Target sequence: MAFQFKIQLAGMTDPKIWREFVVNENITFHDFHYIIQICMGWENYHMYQFSPTGYGSYPCMELKTSDSDAEFSPISNLKKGYELTYDSSKAKLSDYFSAKGQKITYIYDFGDDWKHVISLKKIWPDATDHPMVVAGGGKCPPEDCGGVWGYENLIKTVSDPKDPEYEDMREWLGMKEGDVWDAEEFDMVEVNKGLGQNKSELFINGLE

Starting binder sequence: MSRNMTPDQLIKEIRILAKLFDQFPDDFEDFREELGIDRDFSTGYIEDMSDEELYDFYKAVRPVNRRFRKYLRKLR

Predicted starting complex, target first:
Amino acid sequence: MAFQFKIQLAGMTDPKIWREFVVNENITFHDFHYIIQICMGWENYHMYQFSPTGYGSYPCMELKTSDSDAEFSPISNLKKGYELTYDSSKAKLSDYFSAKGQKITYIYDFGDDWKHVISLKKIWPDATDHPMVVAGGGKCPPEDCGGVWGYENLIKTVSDPKDPEYEDMREWLGMKEGDVWDAEEFDMVEVNKGLGQNKSELFINGLE
Amino acid sequence: MSRNMTPDQLIKEIRILAKLFDQFPDDFEDFREELGIDRDFSTGYIEDMSDEELYDFYKAVRPVNRRFRKYLRKLR
Repeated sequence: MAFQFKIQLAGMTDPKIWREFVVNENITFHDFHYIIQICMGWENYHMYQFSPTGYGSYPCMELKTSDSDAEFSPISNLKKGYELTYDSSKAKLSDYFSAKGQKITYIYDFGDDWKHVISLKKIWPDATDHPMVVAGGGKCPPEDCGGVWGYENLIKTVSDPKDPEYEDMREWLGMKEGDVWDAEEFDMVEVNKGLGQNKSELFINGLE
Repeated sequence: MSRNMTPDQLIKEIRILAKLFDQFPDDFEDFREELGIDRDFSTGYIEDMSDEELYDFYKAVRPVNRRFRKYLRKLR
């Protein structure tokens, strides 16, 4: 089976930033994280988690690393509904998701606190050959721009030549003279091209 | 702000951000002064920091990592 999800960035309304995409049910939550990074346009340089309602809610899926000292529960407990911590590299989407309308919270970057609500919109009887994005809106906030508040300030600053930070902000973004920051831009073709590539070709790895 | 990270979360985040510094130590030379670290820096030393020192170091590392990533792209 394949799952169709909608992901939407919490706290953004002008524009709303969202994607709709299709993945196989048997991928891990760590694979799901990689697909989300590509769909959003982020560089995988921060920690993440999946949980029902965010920090302090369970079950929690996060990556177990060699220096993790948290206790991770066997995946069989996730299937039984136990509200514990699980290794996202082993927990599969089908261990948690089973019905249309189920949701999970995805948090990327615990400093900038990019929270997302992910909703299971449709279950397809057949698997897909590869993950694909099918709809979306809103340009992804740049890495390290200071969360929702930082991005709201960035949008205002980058479009106002009278702002004292205008030139510095545009240089920070790598914008050339005459470039416009289109906060509503979403390039579905480019995202789907990225979803077809090898992970090692896309990321200079911060988080494995 | 949204929340306080635990010391263990801060250490992990700093190690993720500092991977580029270890991969490209000669190119990183011009950036290390902002972090107050020597050329022989090892992220292992951050485990001995106080909670306040650790948080201050994390806040300093983030913008340096971003500028260093942009610097490396220009070399491409």

The target is a plasmid pRiA4b ORF-3 family protein from a Saprospiraceae bacterium, possibly a single domain of it, and the binder is a 76-residue minibinder. The site consists mostly of loops. Binder helix 1 lies against target Y45, H46, M47, G206 and L207, while helix 3 faces target W172 and the acidic E43, D109, D112 and D144. The binder's N-terminal loop reaches target Y55, F110 and D113.

All structures and outcomes here are computed, so statements about binding reflect prediction rather than experiment. Each mutant is built on, and compared with, the running best, initially the starting binder.

## Mutant 1

E13→D with R62→Q is computed to be strongly unfavorable. In helix 1, binder E13 hydrogen-bonds to target H46 and the M47 backbone; in helix 3, R62 forms salt bridges with target D109, D112 and D144. The mutant cannot be placed reliably. Shortened reach at 13 and lost charge at 62 are both plausible causes.

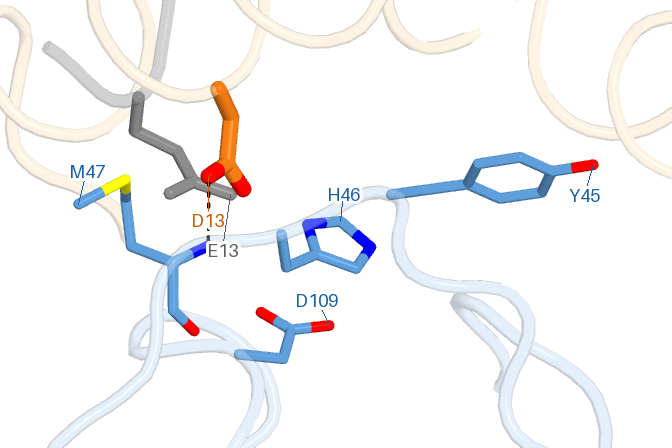
E13→D near target H46, M47 and D109, with the old side chain gray, the new one orange and target residues blue. Dashes in these pictures mark polar contacts in a single prediction; the description keeps to bonds found in a majority of the models.

## Mutant 2

The helix 3 pair R66→D and R69→E is also computed to be strongly unfavorable, leaving the binding mode uncertain. Binder R66 contacts target W172, and R69 rests on target Y45 while pairing with E43 and D144. The new carboxylates would probably be repelled by this acidic surface.

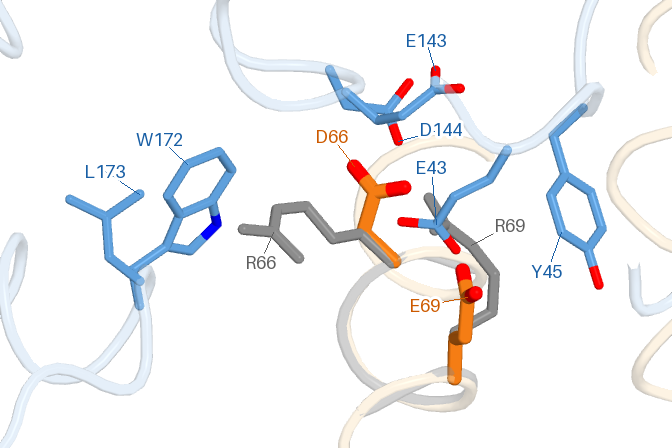
R66→D and R69→E overlaid on the earlier pose, near target E43, Y45, D144 and W172.

## Mutant 3

R3→E plus K12→E gives an unfavorable computed result. Binder loop residue 3 loses its contact with target Y55, while E12 in helix 1 stays against target M47 and adds a hydrogen bond to T65. Extra negative charge near an acidic target may outweigh that bond.

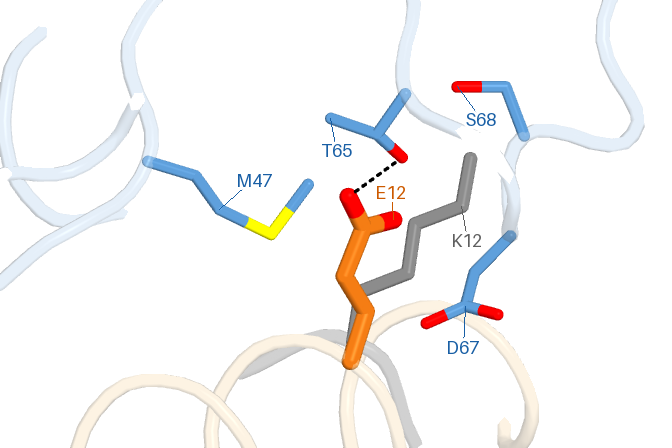
K12→E beside target M47, T65 and D67.

## Mutant 4

Combining M5→H and K12→Y is computed to be highly unfavorable. Binder M5 and K12 lie against target F110 and M47, respectively, and the mutant yields no dependable complex. Rigid rings may fit these surfaces less readily than flexible chains.

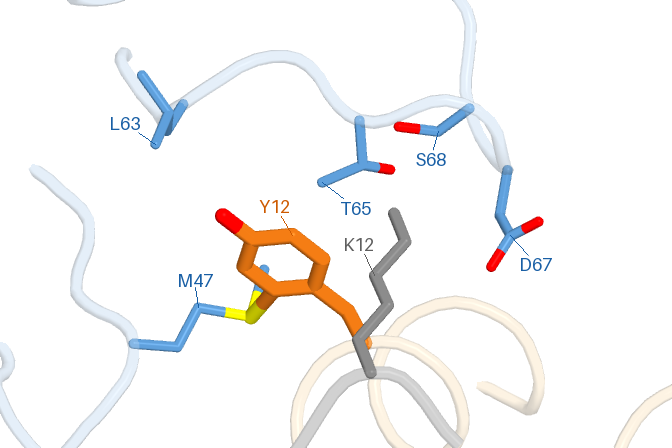
K12→Y beside target M47, L63 and T65.

## Mutant 5

F24→Y with N65→H is computed to be favorable and becomes the running best. Binder Y24, in a loop, grazes target I204, where phenylalanine had no consistent partner. In helix 3, H65 turns a marginal contact with target Y45 into ring packing, a plausible source of the gain. Binder K70 also picks up target E171 and W172, and R66 shifts its backbone-directed hydrogen bond from target W172 to D144.

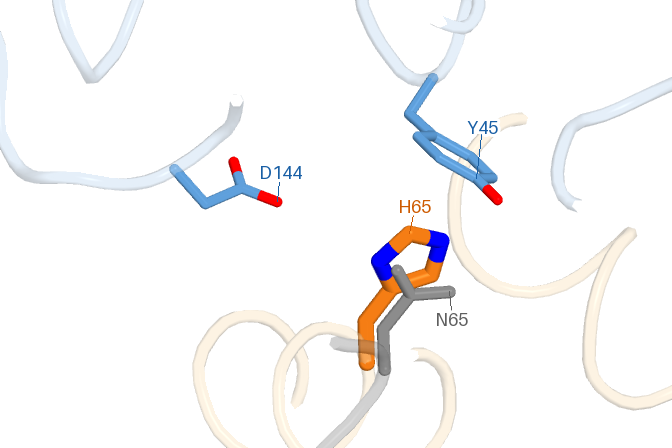
N65→H beside target Y45 and D144.

## Mutant 6

For K12→F, R62→K and R73→W, the computed outcome is strongly unfavorable, with no trustworthy placement. The mutations disturb binder K12's contacts with target M47, L63 and T65, R62's salt bridges, and a hydrogen bond from R73 in helix 3 to the target W172 backbone. Their individual effects cannot be separated.

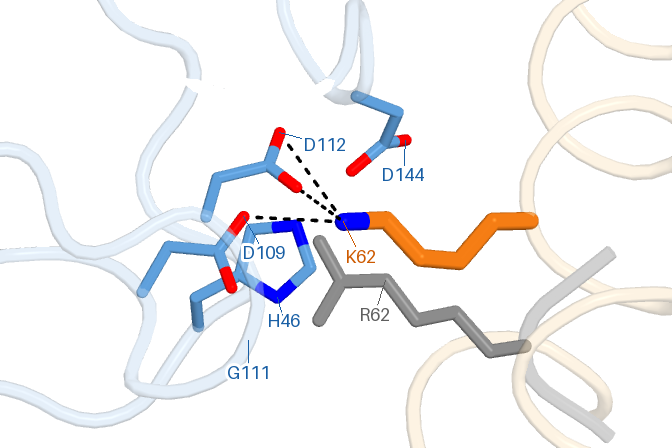
R62→K among target D109, D112 and D144.

## Mutant 7

L17→A, R62→A and R69→I together are computed to be highly unfavorable, and the complex is again poorly defined. Binder L17 in helix 1 only brushes target Y45 and H46, whereas both arginines pair with target D144. Removing their charges seems the likelier cause, although L17 may also support the fold.

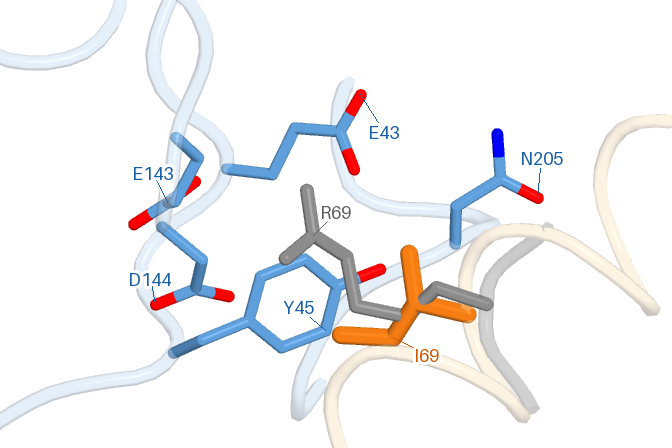
R69→I overlaid on the earlier pose, near target Y45, E143 and D144.

## Mutant 8

The set M5→L, R66→Q and R73→S is computed to be unfavorable. Binder L5 still contacts target F110, now joined by Q9. However, Q66 keeps only packing against target D144, S73 no longer reaches target W172, and binder K70 loses its salt bridge to target E171. The loss therefore probably arises along helix 3.

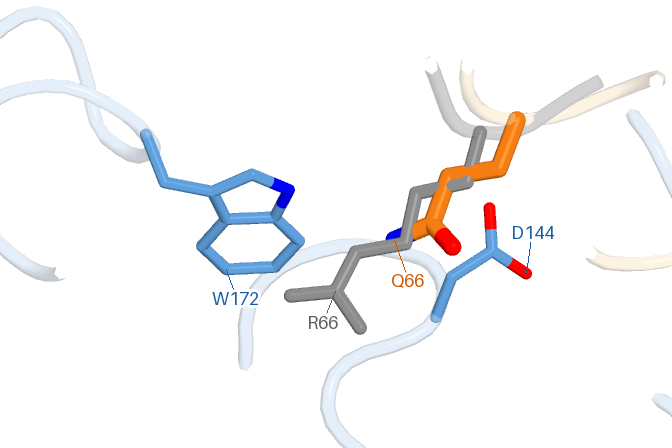
R66→Q near target D144 and W172.

## Mutant 9

I16→L and Q23→K, both in helix 1, are computed to be favorable and are carried forward. Binder L16 meets the same target residues as isoleucine: Y45, H46, M47 and L207. Position 23 trades a faint contact with target G206 for one with I204. These contacts do not explain the gain, though leucine generally suits helices better.

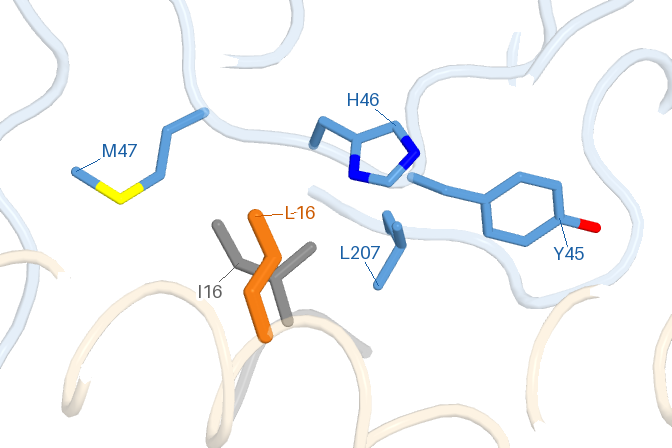
I16→L against target Y45, H46, M47 and L207.

## Mutant 10

With R15→Y and R62→K, the computed effect is strongly unfavorable. Binder position 15, in helix 1, loses its salt bridge to target D67, while K62 still pairs with target D109, D112 and D144. The missing bridge may be responsible, but lysine also offers fewer hydrogen-bond donors than arginine.

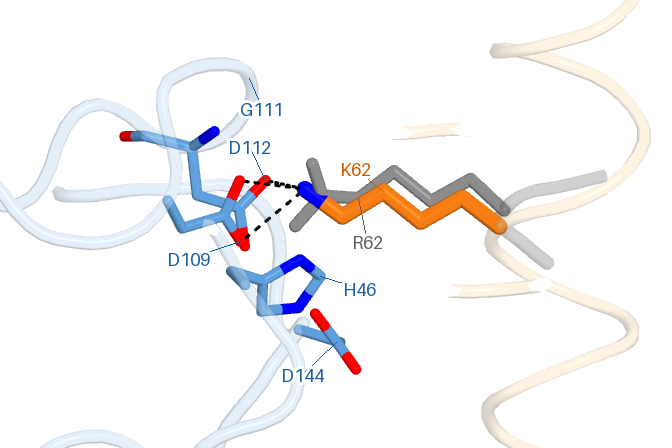
R62→K facing target D109, D112 and D144.

## Mutant 11

S2→N, K19→L and R73→K are jointly computed to be favorable, giving a new running best. Binder N2 turns light contact into hydrogen bonds with the target backbone at F110 and G111. In helix 1, L19 settles against target G206, and K73 preserves the salt bridge to target E43. Binder M1, Q9 and K12 also gain contacts with target G111, F110 and E62, respectively. A better-anchored N-terminus may contribute, although no mutation is tested alone.

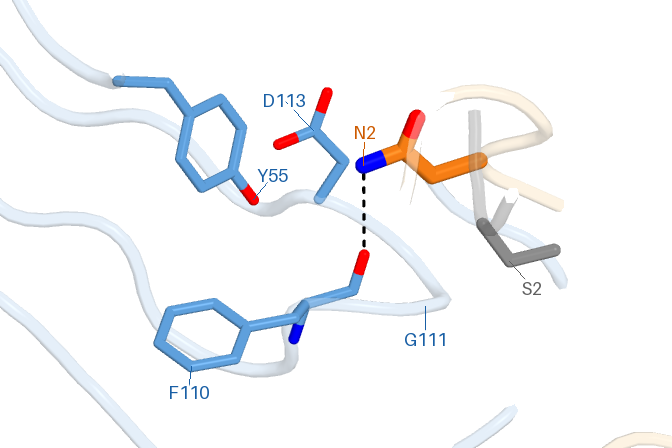
S2→N near target F110, G111 and D113.

## Mutant 12

L16→R alongside R62→K is computed to be highly unfavorable, and no reliable arrangement emerges. Binder R16 would push a charge into the largely nonpolar patch around target Y45, M47 and L207. The accompanying lysine may also bind the target aspartates less well.

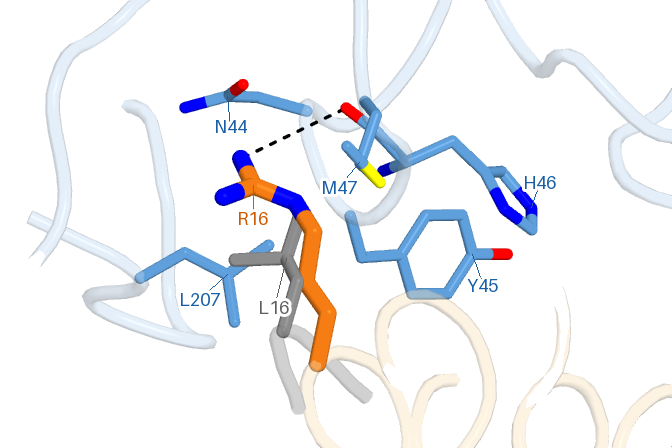
L16→R beside target Y45, H46, M47 and L207.

## Mutant 13

The computed outcome of L20→I with R69→N is strongly unfavorable. Binder I20 in helix 1 keeps target I204 and adds N205. N69 stays on target Y45 but exchanges the D144 salt bridge for a hydrogen bond to E43, probably a poor trade. Binder Y58 also loses its hydrogen bond to the target G111 backbone.

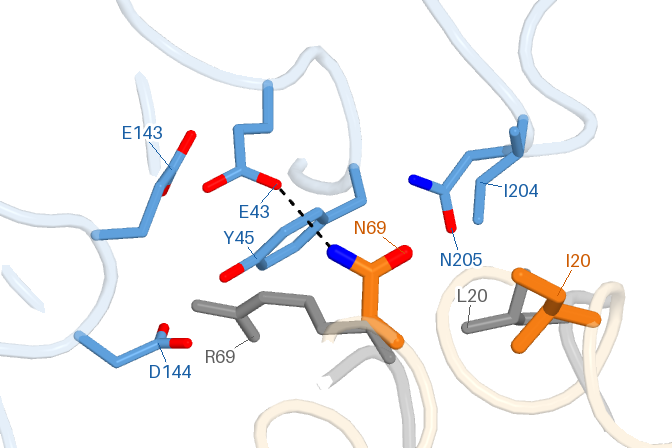
L20→I and R69→N near target E43, Y45, D144, I204 and N205.

## Mutant 14

E13→K plus R69→M is computed to be strongly unfavorable. The binder adopts a different pose, in which K13 pairs with target D109, D112 and D144, and M69 retains only target Y45. Reversing the charge at 13 removes a like-charge pairing with D109, but sacrifices hydrogen bonds to target H46, M47 and F110 that may set the orientation.

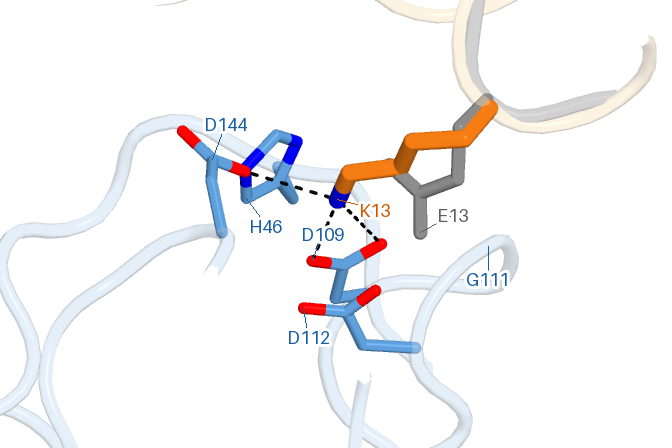
E13→K near target H46, D109, D112 and D144, with the old binder overlaid on the new pose.

## Mutant 15

Together, L16→F, K23→V and R66→F are computed to be highly unfavorable. Binder F16 extends its contacts to target F203 and N205, but V23 and F66 give up hydrogen bonds to the target backbone at I204 and W172. Binder M1, E13 and Y58 lose interactions too, suggesting that added bulk unsettles the interface.

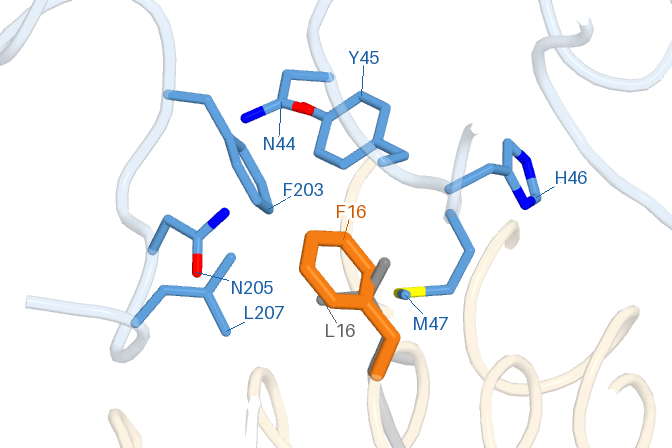
L16→F among target Y45, M47, F203, N205 and L207.

## Mutant 16

Q9→I with K73→R has a strongly unfavorable computed effect. Binder R73 keeps the salt bridge to target E43, but I9 in helix 1 only skims target M47 and F110. Binder M1 and N2 lose contacts with target G111, so the branched residue at 9 may displace the N-terminus.

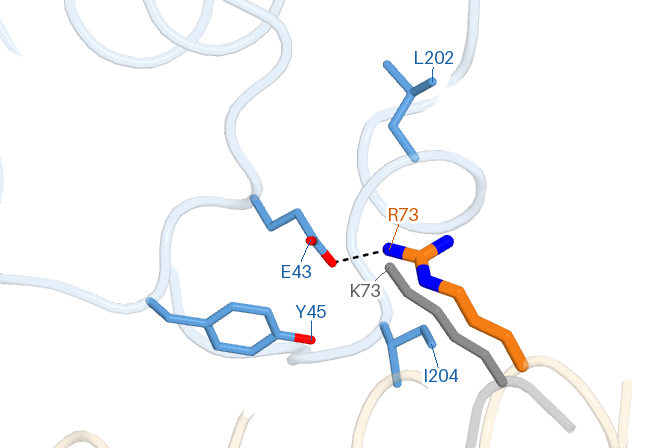
K73→R near target E43, Y45 and I204.

## Mutant 17

L20→F paired with R69→N is computed to be strongly unfavorable. Binder F20 leaves target I204 for Y45, N205, G206 and L207, while N69 hydrogen-bonds to target N205 and forgoes the D144 salt bridge. Binder M1, L19 and Y58 also lose interactions. The resemblance to mutant 13 points toward R69→N, though both mutants also replace L20.

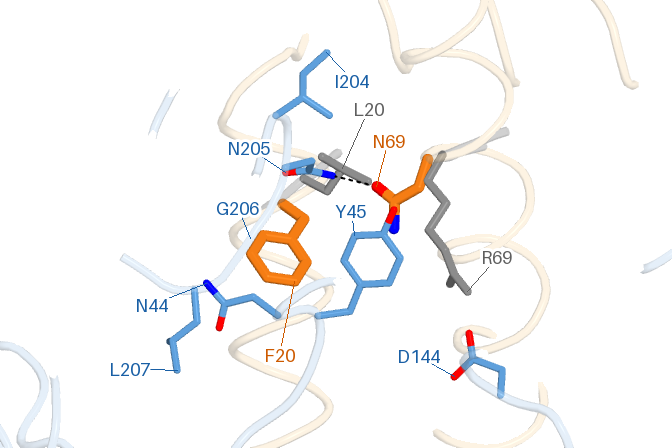
L20→F and R69→N near target Y45, D144, I204, N205 and L207.

## Final design and target preferences

Mutant 11 is the overall best, carrying S2→N, I16→L, K19→L, Q23→K, F24→Y, N65→H and R73→K. It is computed to be far more favorable than the start, with a confidently modelled interface.

Final binder sequence: MNRNMTPDQLIKEIRLLALLFDKYPDDFEDFREELGIDRDFSTGYIEDMSDEELYDFYKAVRPVHRRFRKYLKKLR

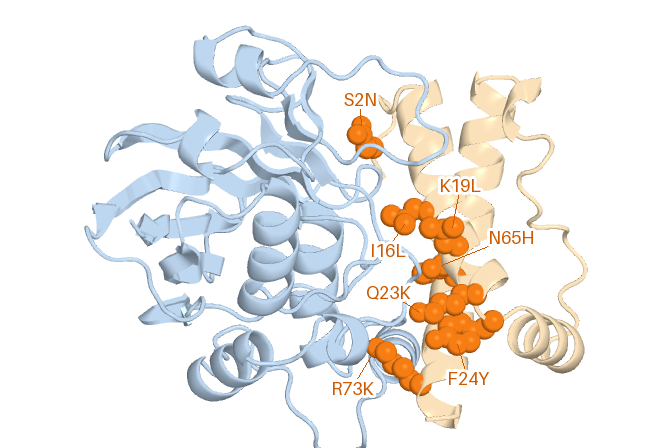
The final complex, with the target pale blue, the binder pale orange and side chains differing from the start as orange spheres.

Because mutations always come in groups, position-level preferences are inferences. The predictions favor positive side chains facing the target's acids: binder R62 at D109, D112 and D144, R69 at D144, R15 at D67, K12 at E62 and K73 at E43. They favor binder leucines at 16, 19 and 20 against the target surface formed by Y45, M47, I204, G206 and L207, with H65 on Y45. Polar anchors complete the interface: binder E13 at target H46 and M47, N2, Q9 and Y58 around F110 and G111, K23 at I204, and R66 and K70 at W172.

The predictions disfavor mutants that replace binder R62, even with lysine, or that replace E13, R66 or R69. They also argue against added acids on the binding face, a charge at 16, and aromatic bulk at 12, 16 or 20, even where it makes extra contacts.